Mutations in a minibinder designed against UPF0102 protein F2799_07665

The starting design is a 92-residue minibinder that rests one helix and the loop preceding it against UPF0102 protein F2799_07665 from an Actinomycetes bacterium. All structures and outcomes described here are model predictions, not experimental results.

Target sequence: MHRRAKLGQAGEDFALKHYETAGYSLVAQNARTRLGELDLIVTRPGVLVFVEVRTRRAGSSNPLESIDRRKALQVRRTAGQWLAANTTPSGISELRIDAVGITVDSSGHLASLECLEGAL

Starting binder sequence: MSEEEKAIEKAEELLEKAKEKGIDIEVEIEKKEGYYRLLVYLNGKPVIDVPIKAENLNENSKPVYSPDPSQSERFQIQKSIMILEALKEEIE

In silico complex, binder last:
């Protein structure tokens, strides 16, 4: 049980449920590579998605405003390392890197979720 | 620049960097009937194995390669580019 990143973990859990509701299955969560960590990797028939999740408390700035070009490139390169080290699902014709911005209210509930498909 | 040309360029950049650092990376371009195959090994383990259409390497050949039916040719090229980028970053 990790206690140090409850807000971030809550955000990742909300993001995962979003994808599961849309018909995706989890491939990996918090996957480590030599170049960094990937928040979520999900798949559905024909599609493999690497997901960067940014979480803030409701009322602060937009969580996705903090993703700059350097962070986007880092996520892409970390995904490349994962691809080099791991078997991908069969039948993939689309690879995406999505950014998901999540805000959580003071009670710990989801306040907003914004998904930018293929943004990175 | 086409995705195939980008993959070849990234592989050549990686090989040059690896030679400078003395890192065991091997790049092979195998000639097939009507296409080429780009192979990249890291410490003897294959990490890239993708078709490259002949028109990108040799004007005299027509592409006849049919990609793995379970995965699209586009995905295979995209994956290769991302892997090559990651490998280059690791050796820097």
């Amino acid at each position: 049980m990790h206690r140090r990143a409850k807000l971030g973990q809550a955000g990742e859990d909300f993001a995962l449920k979003h994808y599961e509701t849309a018909g995706y299955s989890l491939v990996a969560q918090n996957a480590r590579t030599r170049l960094g960590e990937l928040d979520l990797i999900v798949t559905r028939p024909g599609v493999l998605v690497f997901v960067e999740v940014r979480t803030r408390r409701a009322g602060s700035s937009n969580p996705l405003e903090s993703i700059d070009r350097r962070k986007a490139l880092q996520v892409r390169r970390t995904a490349g390392q994962w691809l080099a080290a791991n078997t991908t699902p069969s039948g993939i014709s689309e690879l995406r890197i999505d950014a998901v911005g999540i805000t959580v209210d003071s009670s710990g509930h989801l306040a907003s979720l914004e998904c930018l498909e293929g943004a990175l | 620049m086409s995705e195939e040309e980008k993959a070849i360029e990234k592989a050549e950049e990686l090989l040059e960097k690896a030679k400078e650092k003395g890192i065991d990376i091997e790049v092979e371009i195998e000639k097939k009937e009507g296409y080429y195959r780009l192979l990249v090994y890291l410490n003897g383990k294959p990490v890239i194995d993708v078709p490259i259409k002949a028109e990108n390497l040799n004007e005299n050949s027509k592409p006849v390669y049919s990609p793995d039916p379970s995965q699209s040719e586009r995905f295979q090229i995209q994956k290769s580019i991302m892997i090559l980028e990651a490998l280059k970053e690791e050796i820097e």

Binder residues S70, Q71 and S72 hydrogen-bond to the target loop spanning T88 to I92, largely through its backbone. Along the binder's second helix, F75 lies against target T88, I92, S93 and L95, while K79, M82, I83 and A86 cover a target helix around G80 and L83. Binder E85 and E90 form salt bridges with target R76 and R34, respectively, and binder E89 touches target L35 and R77. Each design is made from, and compared with, the best sequence so far, called the parent sequence.

The first design carries E85W, and its predicted engagement of the target wanes. The parent's glutamate pairs with target R76, a salt bridge that a bulky, neutral indole cannot form. The model finds no reliable placement for the variant, and the lost charge pair is a plausible cause. The parent sequence is unchanged.

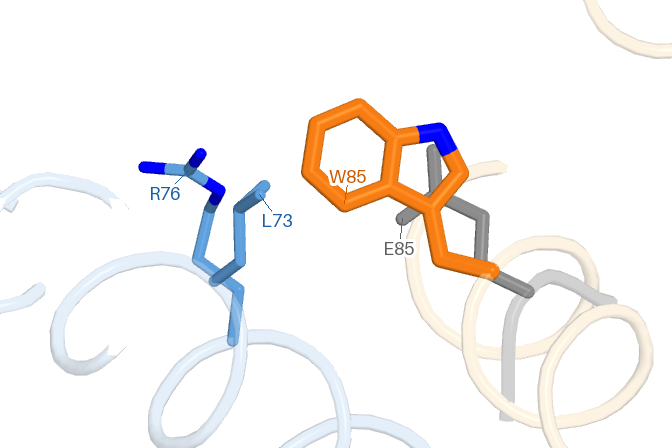
E85W near target L73 and R76, with the old side chain in gray, the new one in orange and target residues in blue. Here and below, any dashes link polar atoms that lie close in one sampled model; the text counts only contacts that most of the models share.

Next to the parent sequence, the S70L/K79F variant is predicted to bind worse. In the parent, binder S70 makes a backbone hydrogen bond with target G91, and K79 leans on target L83. Leucine could alter the loop's shape and phenylalanine could crowd the helix contact, but the variant's pose is too uncertain to tell. Neither mutation is kept.

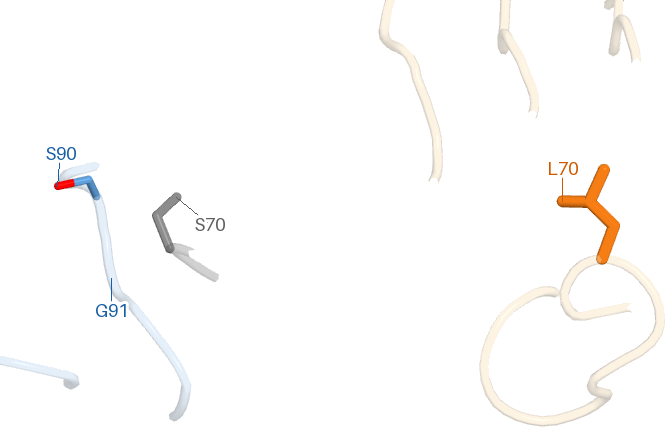
S70L near target S90 and G91, with the variant laid onto the earlier design's pose.

With F75H/I81F, the modelled binder holds the target less firmly. Binder F75 covers a largely nonpolar patch that includes target I92 and L95, whereas I81 only grazes target R76. The smaller, more polar histidine may suit that patch poorly, although no dependable pose emerges and the two mutations are not separated. Both are dropped.

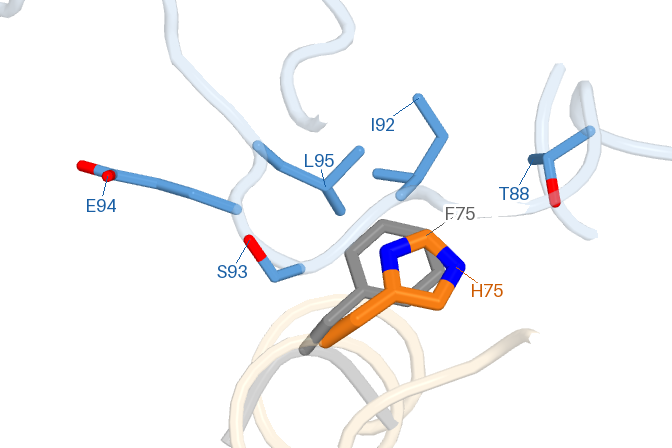
F75H beside target T88, I92, S93, E94 and L95.

The model suggests that L42H/I48V leaves affinity for the target higher than before. Both positions lie in binder strands and make no lasting contact with the target before or after mutation. Binder Q71 gains a hydrogen bond to the backbone of target I92, so the effect may be indirect, but the contacts do not show how it arises. This design becomes the parent sequence.

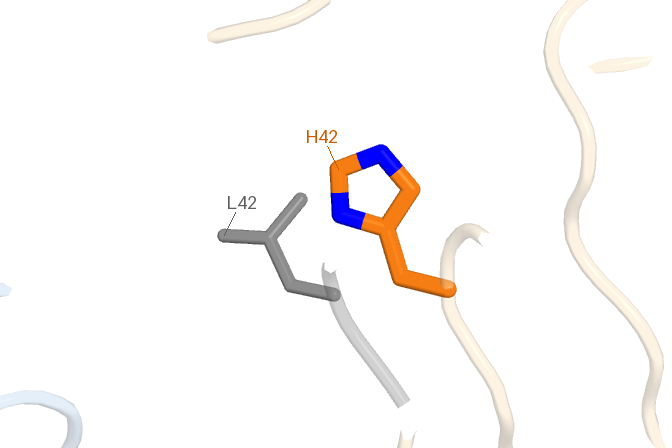
L42H, with no target residue close enough to be drawn.

Once M82L is made, the binder is expected to grip the target more tightly than the parent sequence does. Leucine keeps methionine's contacts with target R76, L83 and L95, gives up A79 and G80, and reaches I97. Binder Q78 also comes to rest on target L95, and binder A86 on target R77. The branched, less flexible side chain probably fits this hydrophobic site between the target's helix and strand more snugly. M82L is carried forward.

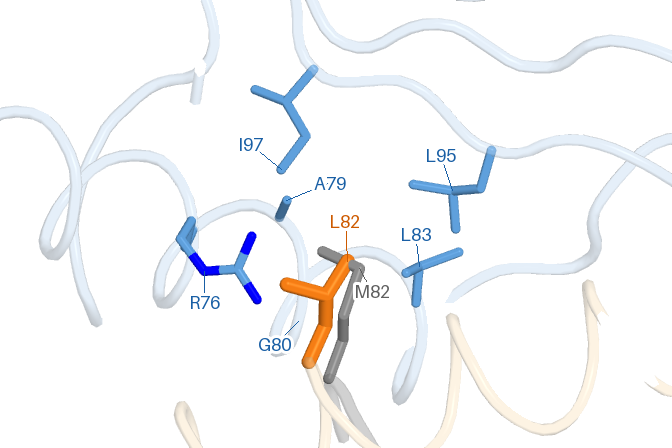
M82L among target R76, A79, G80, L83, L95 and I97.

Predicted engagement of the target intensifies in the F75Y/Q76L variant. Tyrosine still lies against target I92, S93 and L95, and although it loses a contact that F75 now has with target L48, it adds a hydrogen bond to target T88. Binder Q71 gains a bond to the backbone of target G91, while binder position 76 makes no stable contact with either side chain. A ring tipped with a hydroxyl seems well matched to a nonpolar patch with a polar rim, though Q76L may also contribute. Both mutations enter the parent sequence.

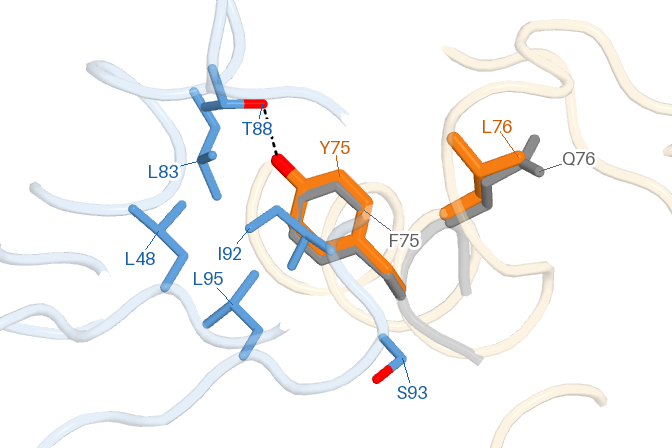
F75Y/Q76L with target L48, L83, T88, I92, S93 and L95.

Compared with the parent sequence, the K17E/N60K variant is predicted to bind about equally well. Binder position 17, in the first helix, and position 60, in a loop, stay clear of the target, which may be why their charge changes matter little. The parent sequence stands.

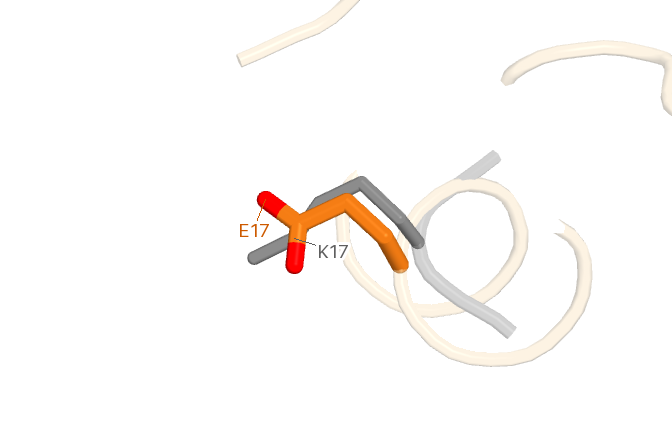
K17E, with no target residue within drawing range.

With S72V/I83H, the binder is predicted to hold the target far less firmly. In the parent, binder S72 hydrogen-bonds to the backbone of target I92 and touches S93, and binder I83 sits on target L83 and A84. Valine removes a hydroxyl beside the target backbone, and histidine brings a polar ring to a nonpolar surface. Either could be responsible, and the model cannot settle on a pose. The pair is discarded.

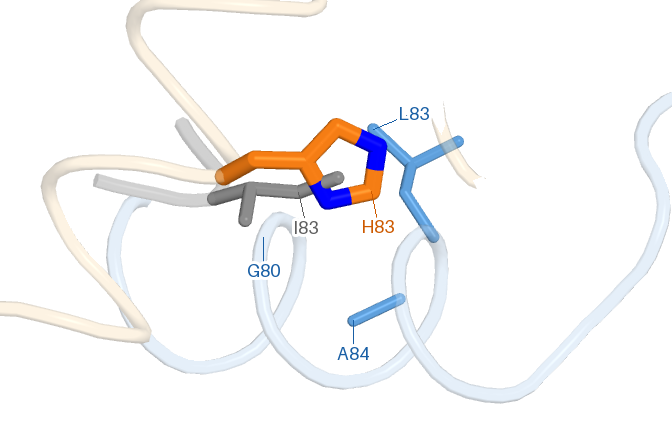
I83H beside target G80, L83 and A84.

The model suggests that Y75W/E89R leaves affinity lower than before. Tryptophan covers the same patch and reaches target L48, but lacks tyrosine's hydrogen bond to target T88. Binder E89, which in this parent forms a salt bridge with target R77, gives way to a like charge close to that arginine. Binder Q71 also loses its hold on target T88, S90 and G91. Both mutations offer a possible explanation, and neither is retained.

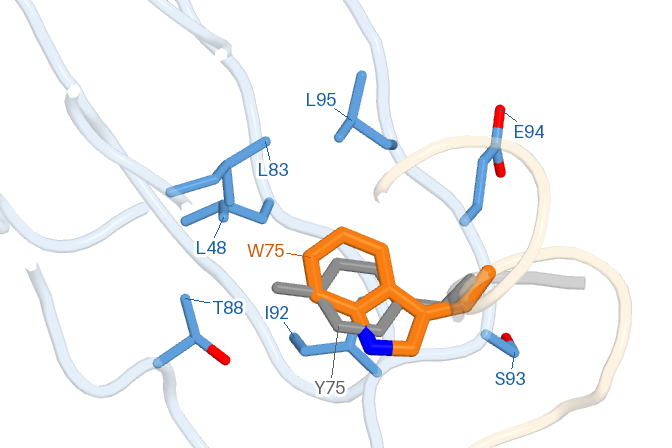
Y75W among target L48, L83, T88, I92, S93, E94 and L95.

Once Y35K is made, the binder is expected to grip the target much more loosely than the parent sequence does. This position, in the binder's second strand, has no steady contact with the target as either residue, yet binder Q71 again loses target T88, S90 and G91. The tyrosine may support the fold that presents the binding loop, although the contacts do not establish this. Y35 stays.

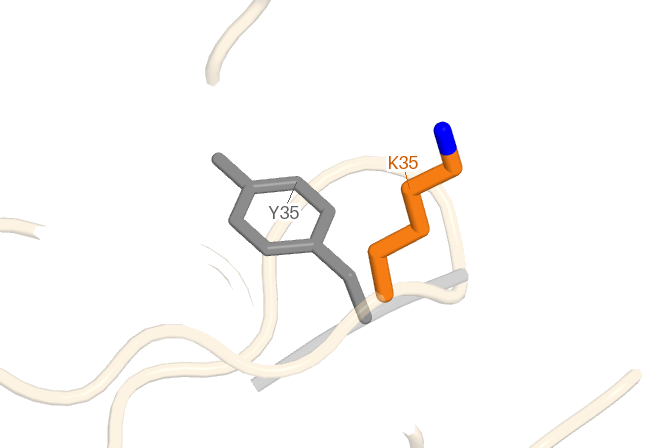
Y35K, with no target residue near enough to be shown.

Modelled engagement of the target falls sharply in the Y75W/E89Q variant. Glutamine replaces the salt bridge to target R77 with a hydrogen bond. Tryptophan extends to target L48 and L83 but again makes no hydrogen bond to T88, and binder Q71 loses target T88, P89 and S90. This design has no like-charge pair at R77 and still fares poorly, so repulsion cannot be the common cause of the two Y75W results. Suspicion falls on the shared tryptophan, although both designs also lose the salt bridge. The parent sequence is kept.

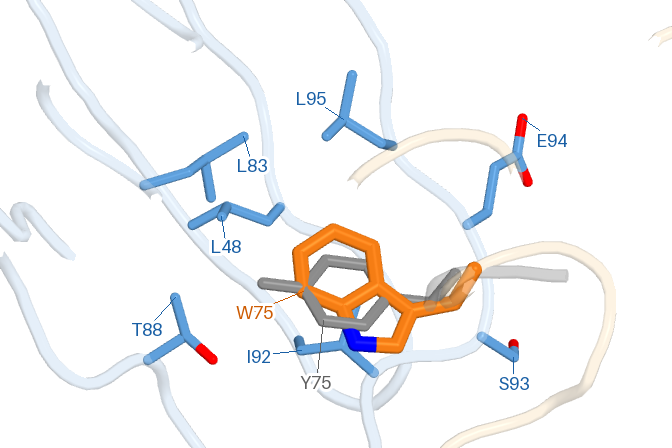
Y75W, as modelled alongside E89Q, with target L48, L83, T88, I92, S93, E94 and L95.

Next to the parent sequence, the V48F/Q71G variant is predicted to bind far worse. Binder Q71 bonds to target T88 and to the backbone of P89, G91 and I92. Glycine removes its side chain and should make the loop more flexible, a likely reason that no credible pose is found. The larger residue at binder position 48, which is outside the parent's interface, could also disturb the fold. Neither mutation is adopted.

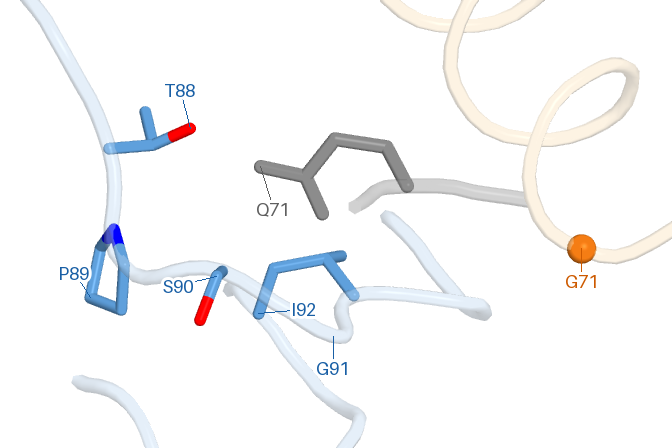
Q71G beside target T88, P89, S90, G91 and I92, with the variant superposed on the earlier design's pose.

With K31E/E89A, the modelled binder holds the target more firmly. Alanine gives up the salt bridge to target R77 and the contact with L35, but still touches R77. The salt bridge is therefore dispensable in this design, which further implicates tryptophan in the Y75W variants. Binder position 31, in the first strand, makes no persistent contact, and the contacts do not explain the gain or assign it to either mutation. This design becomes the parent sequence.

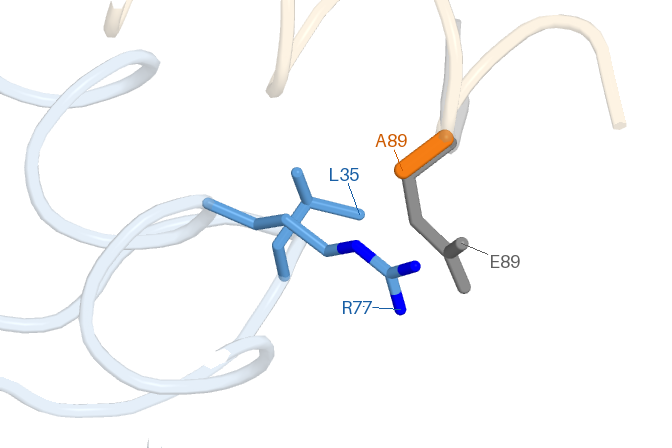
E89A next to target L35 and R77.

The model suggests that N60E/K62E leaves affinity about where it was. Both binder loop positions remain out of contact with the target. Since the pair makes the binder more negative to no clear effect, simply adding acidic residues does not appear to help. The mutations are not carried forward.

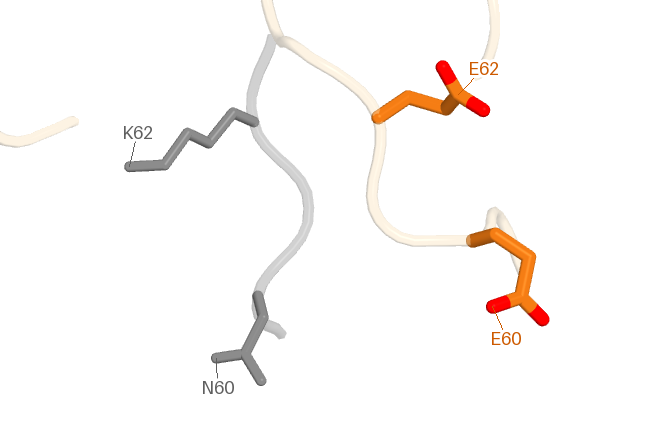
N60E/K62E, with the old binder laid onto the new pose and no target residue close enough to be drawn.

Once L57A/P63I is made, the binder is expected to grip the target about as tightly as the parent sequence does. Neither loop position engages the target before or after mutation. Binder S70 picks up a contact with target S90, apparently with little consequence, and the parent sequence is unchanged.

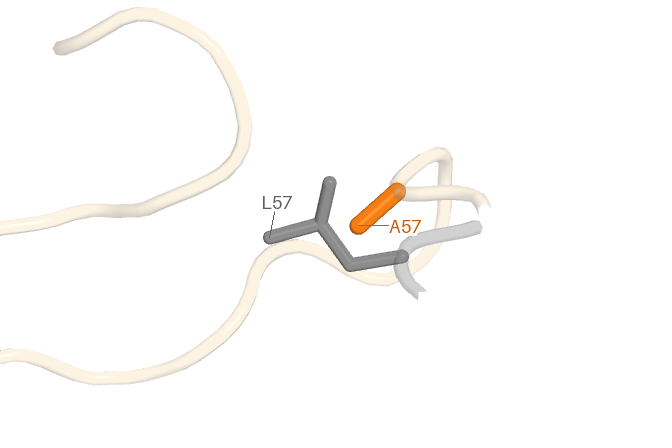
L57A, with the old binder superposed on the new pose and no target residue within drawing range.

Predicted engagement of the target drops steeply in the S72I/E92Q variant. Isoleucine keeps none of serine's contacts with target I92 and S93. The neighboring loop residues loosen too, as binder S70 loses target G91 and binder Q71 loses target P89 and S90. Binder position 92 gives up only a glancing contact with target R77. Together with the S72V design, this suggests that a branched, nonpolar residue at position 72 disrupts the pairing of the two loops, although neither substitution is tested alone. Both mutations are dropped.

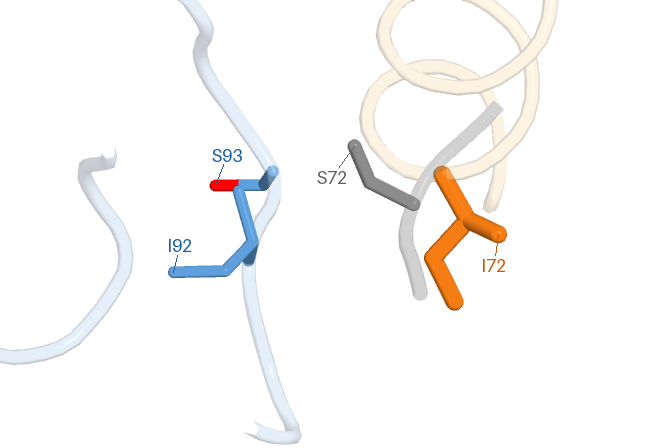
S72I beside target I92 and S93.

Relative to the parent sequence, the I81Q/L82R variant is predicted to bind far worse. Arginine still touches target R76 and L83 but loses leucine's contacts with L95 and I97, and glutamine loses the marginal contact of binder I81 with target R76. A positive charge at a hydrophobic site bordered by a target arginine is the likelier cause, though I81Q is not excluded. The parent sequence is retained.

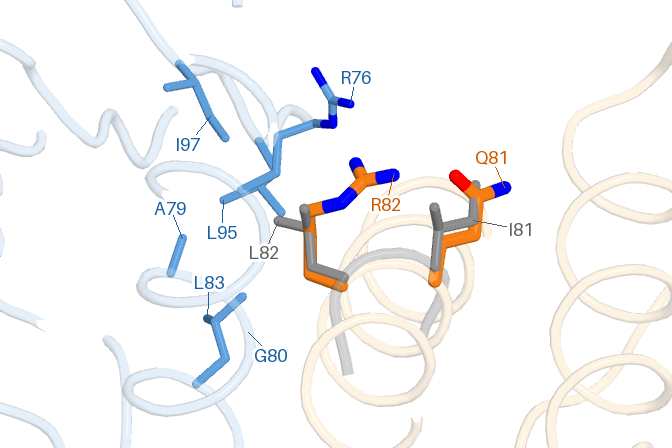
I81Q/L82R with target R76, A79, G80, L83, L95 and I97.

With Q78V/A86T, the binder is predicted to hold the target much less firmly. In the parent, binder Q78 hydrogen-bonds to the backbone of target L95, and A86 fits closely against target R77, G80 and Q81. Valine's side chain cannot make that bond, and threonine may be too large opposite G80. Both residues also favor a helix less than those they replace. No trustworthy pose is available to distinguish these possibilities, and the pair is discarded.

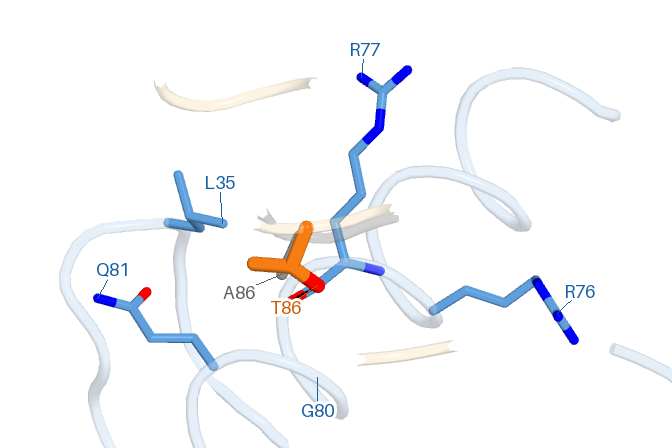
A86T near target L35, R76, R77, G80 and Q81.

The best design overall carries K31E/L42H/I48V/F75Y/Q76L/M82L/E89A. It is predicted to bind far better than the starting design, and its interface is modelled with confidence.

Final binder sequence: MSEEEKAIEKAEELLEKAKEKGIDIEVEIEEKEGYYRLLVYHNGKPVVDVPIKAENLNENSKPVYSPDPSQSERYLIQKSILILEALKAEIE

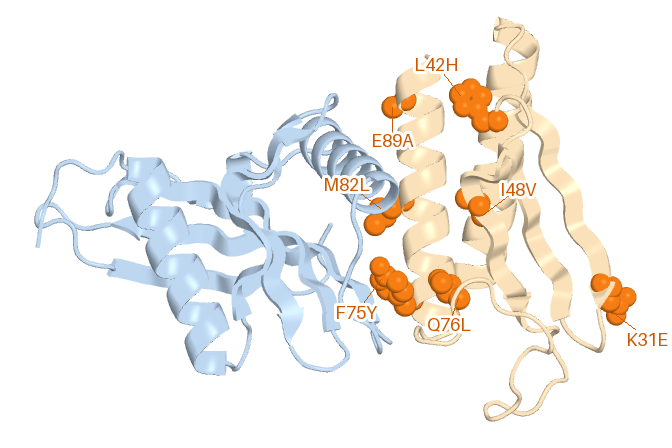
The whole final complex, with the target in pale blue, the binder in pale orange and side chains that differ from the start as orange spheres.

Against this target, the predictions favor a polar binder loop, S70, Q71 and S72, that hydrogen-bonds along target T88 to I92, followed by a closely fitting helix. On that helix they favor tyrosine at position 75 to cover target I92 and L95 and bond to T88, and leucine at 82 to meet target L83, L95 and I97. Binder Q78 supplies a hydrogen bond to the backbone of target L95, K79 and the nonpolar I83 rest on target L83, and E85 supplies a negative charge for target R76. A small residue appears to suit position 86, opposite target G80, and alanine suffices at 89.

The predictions disfavor branched nonpolar residues at binder position 72, glycine at 71, histidine or tryptophan at 75, arginine at 82, and histidine or threonine at 83 and 86, respectively, although each of these is seen only alongside a second mutation. The clearest warnings, because they come from single mutations, are against E85W at the interface and Y35K away from it.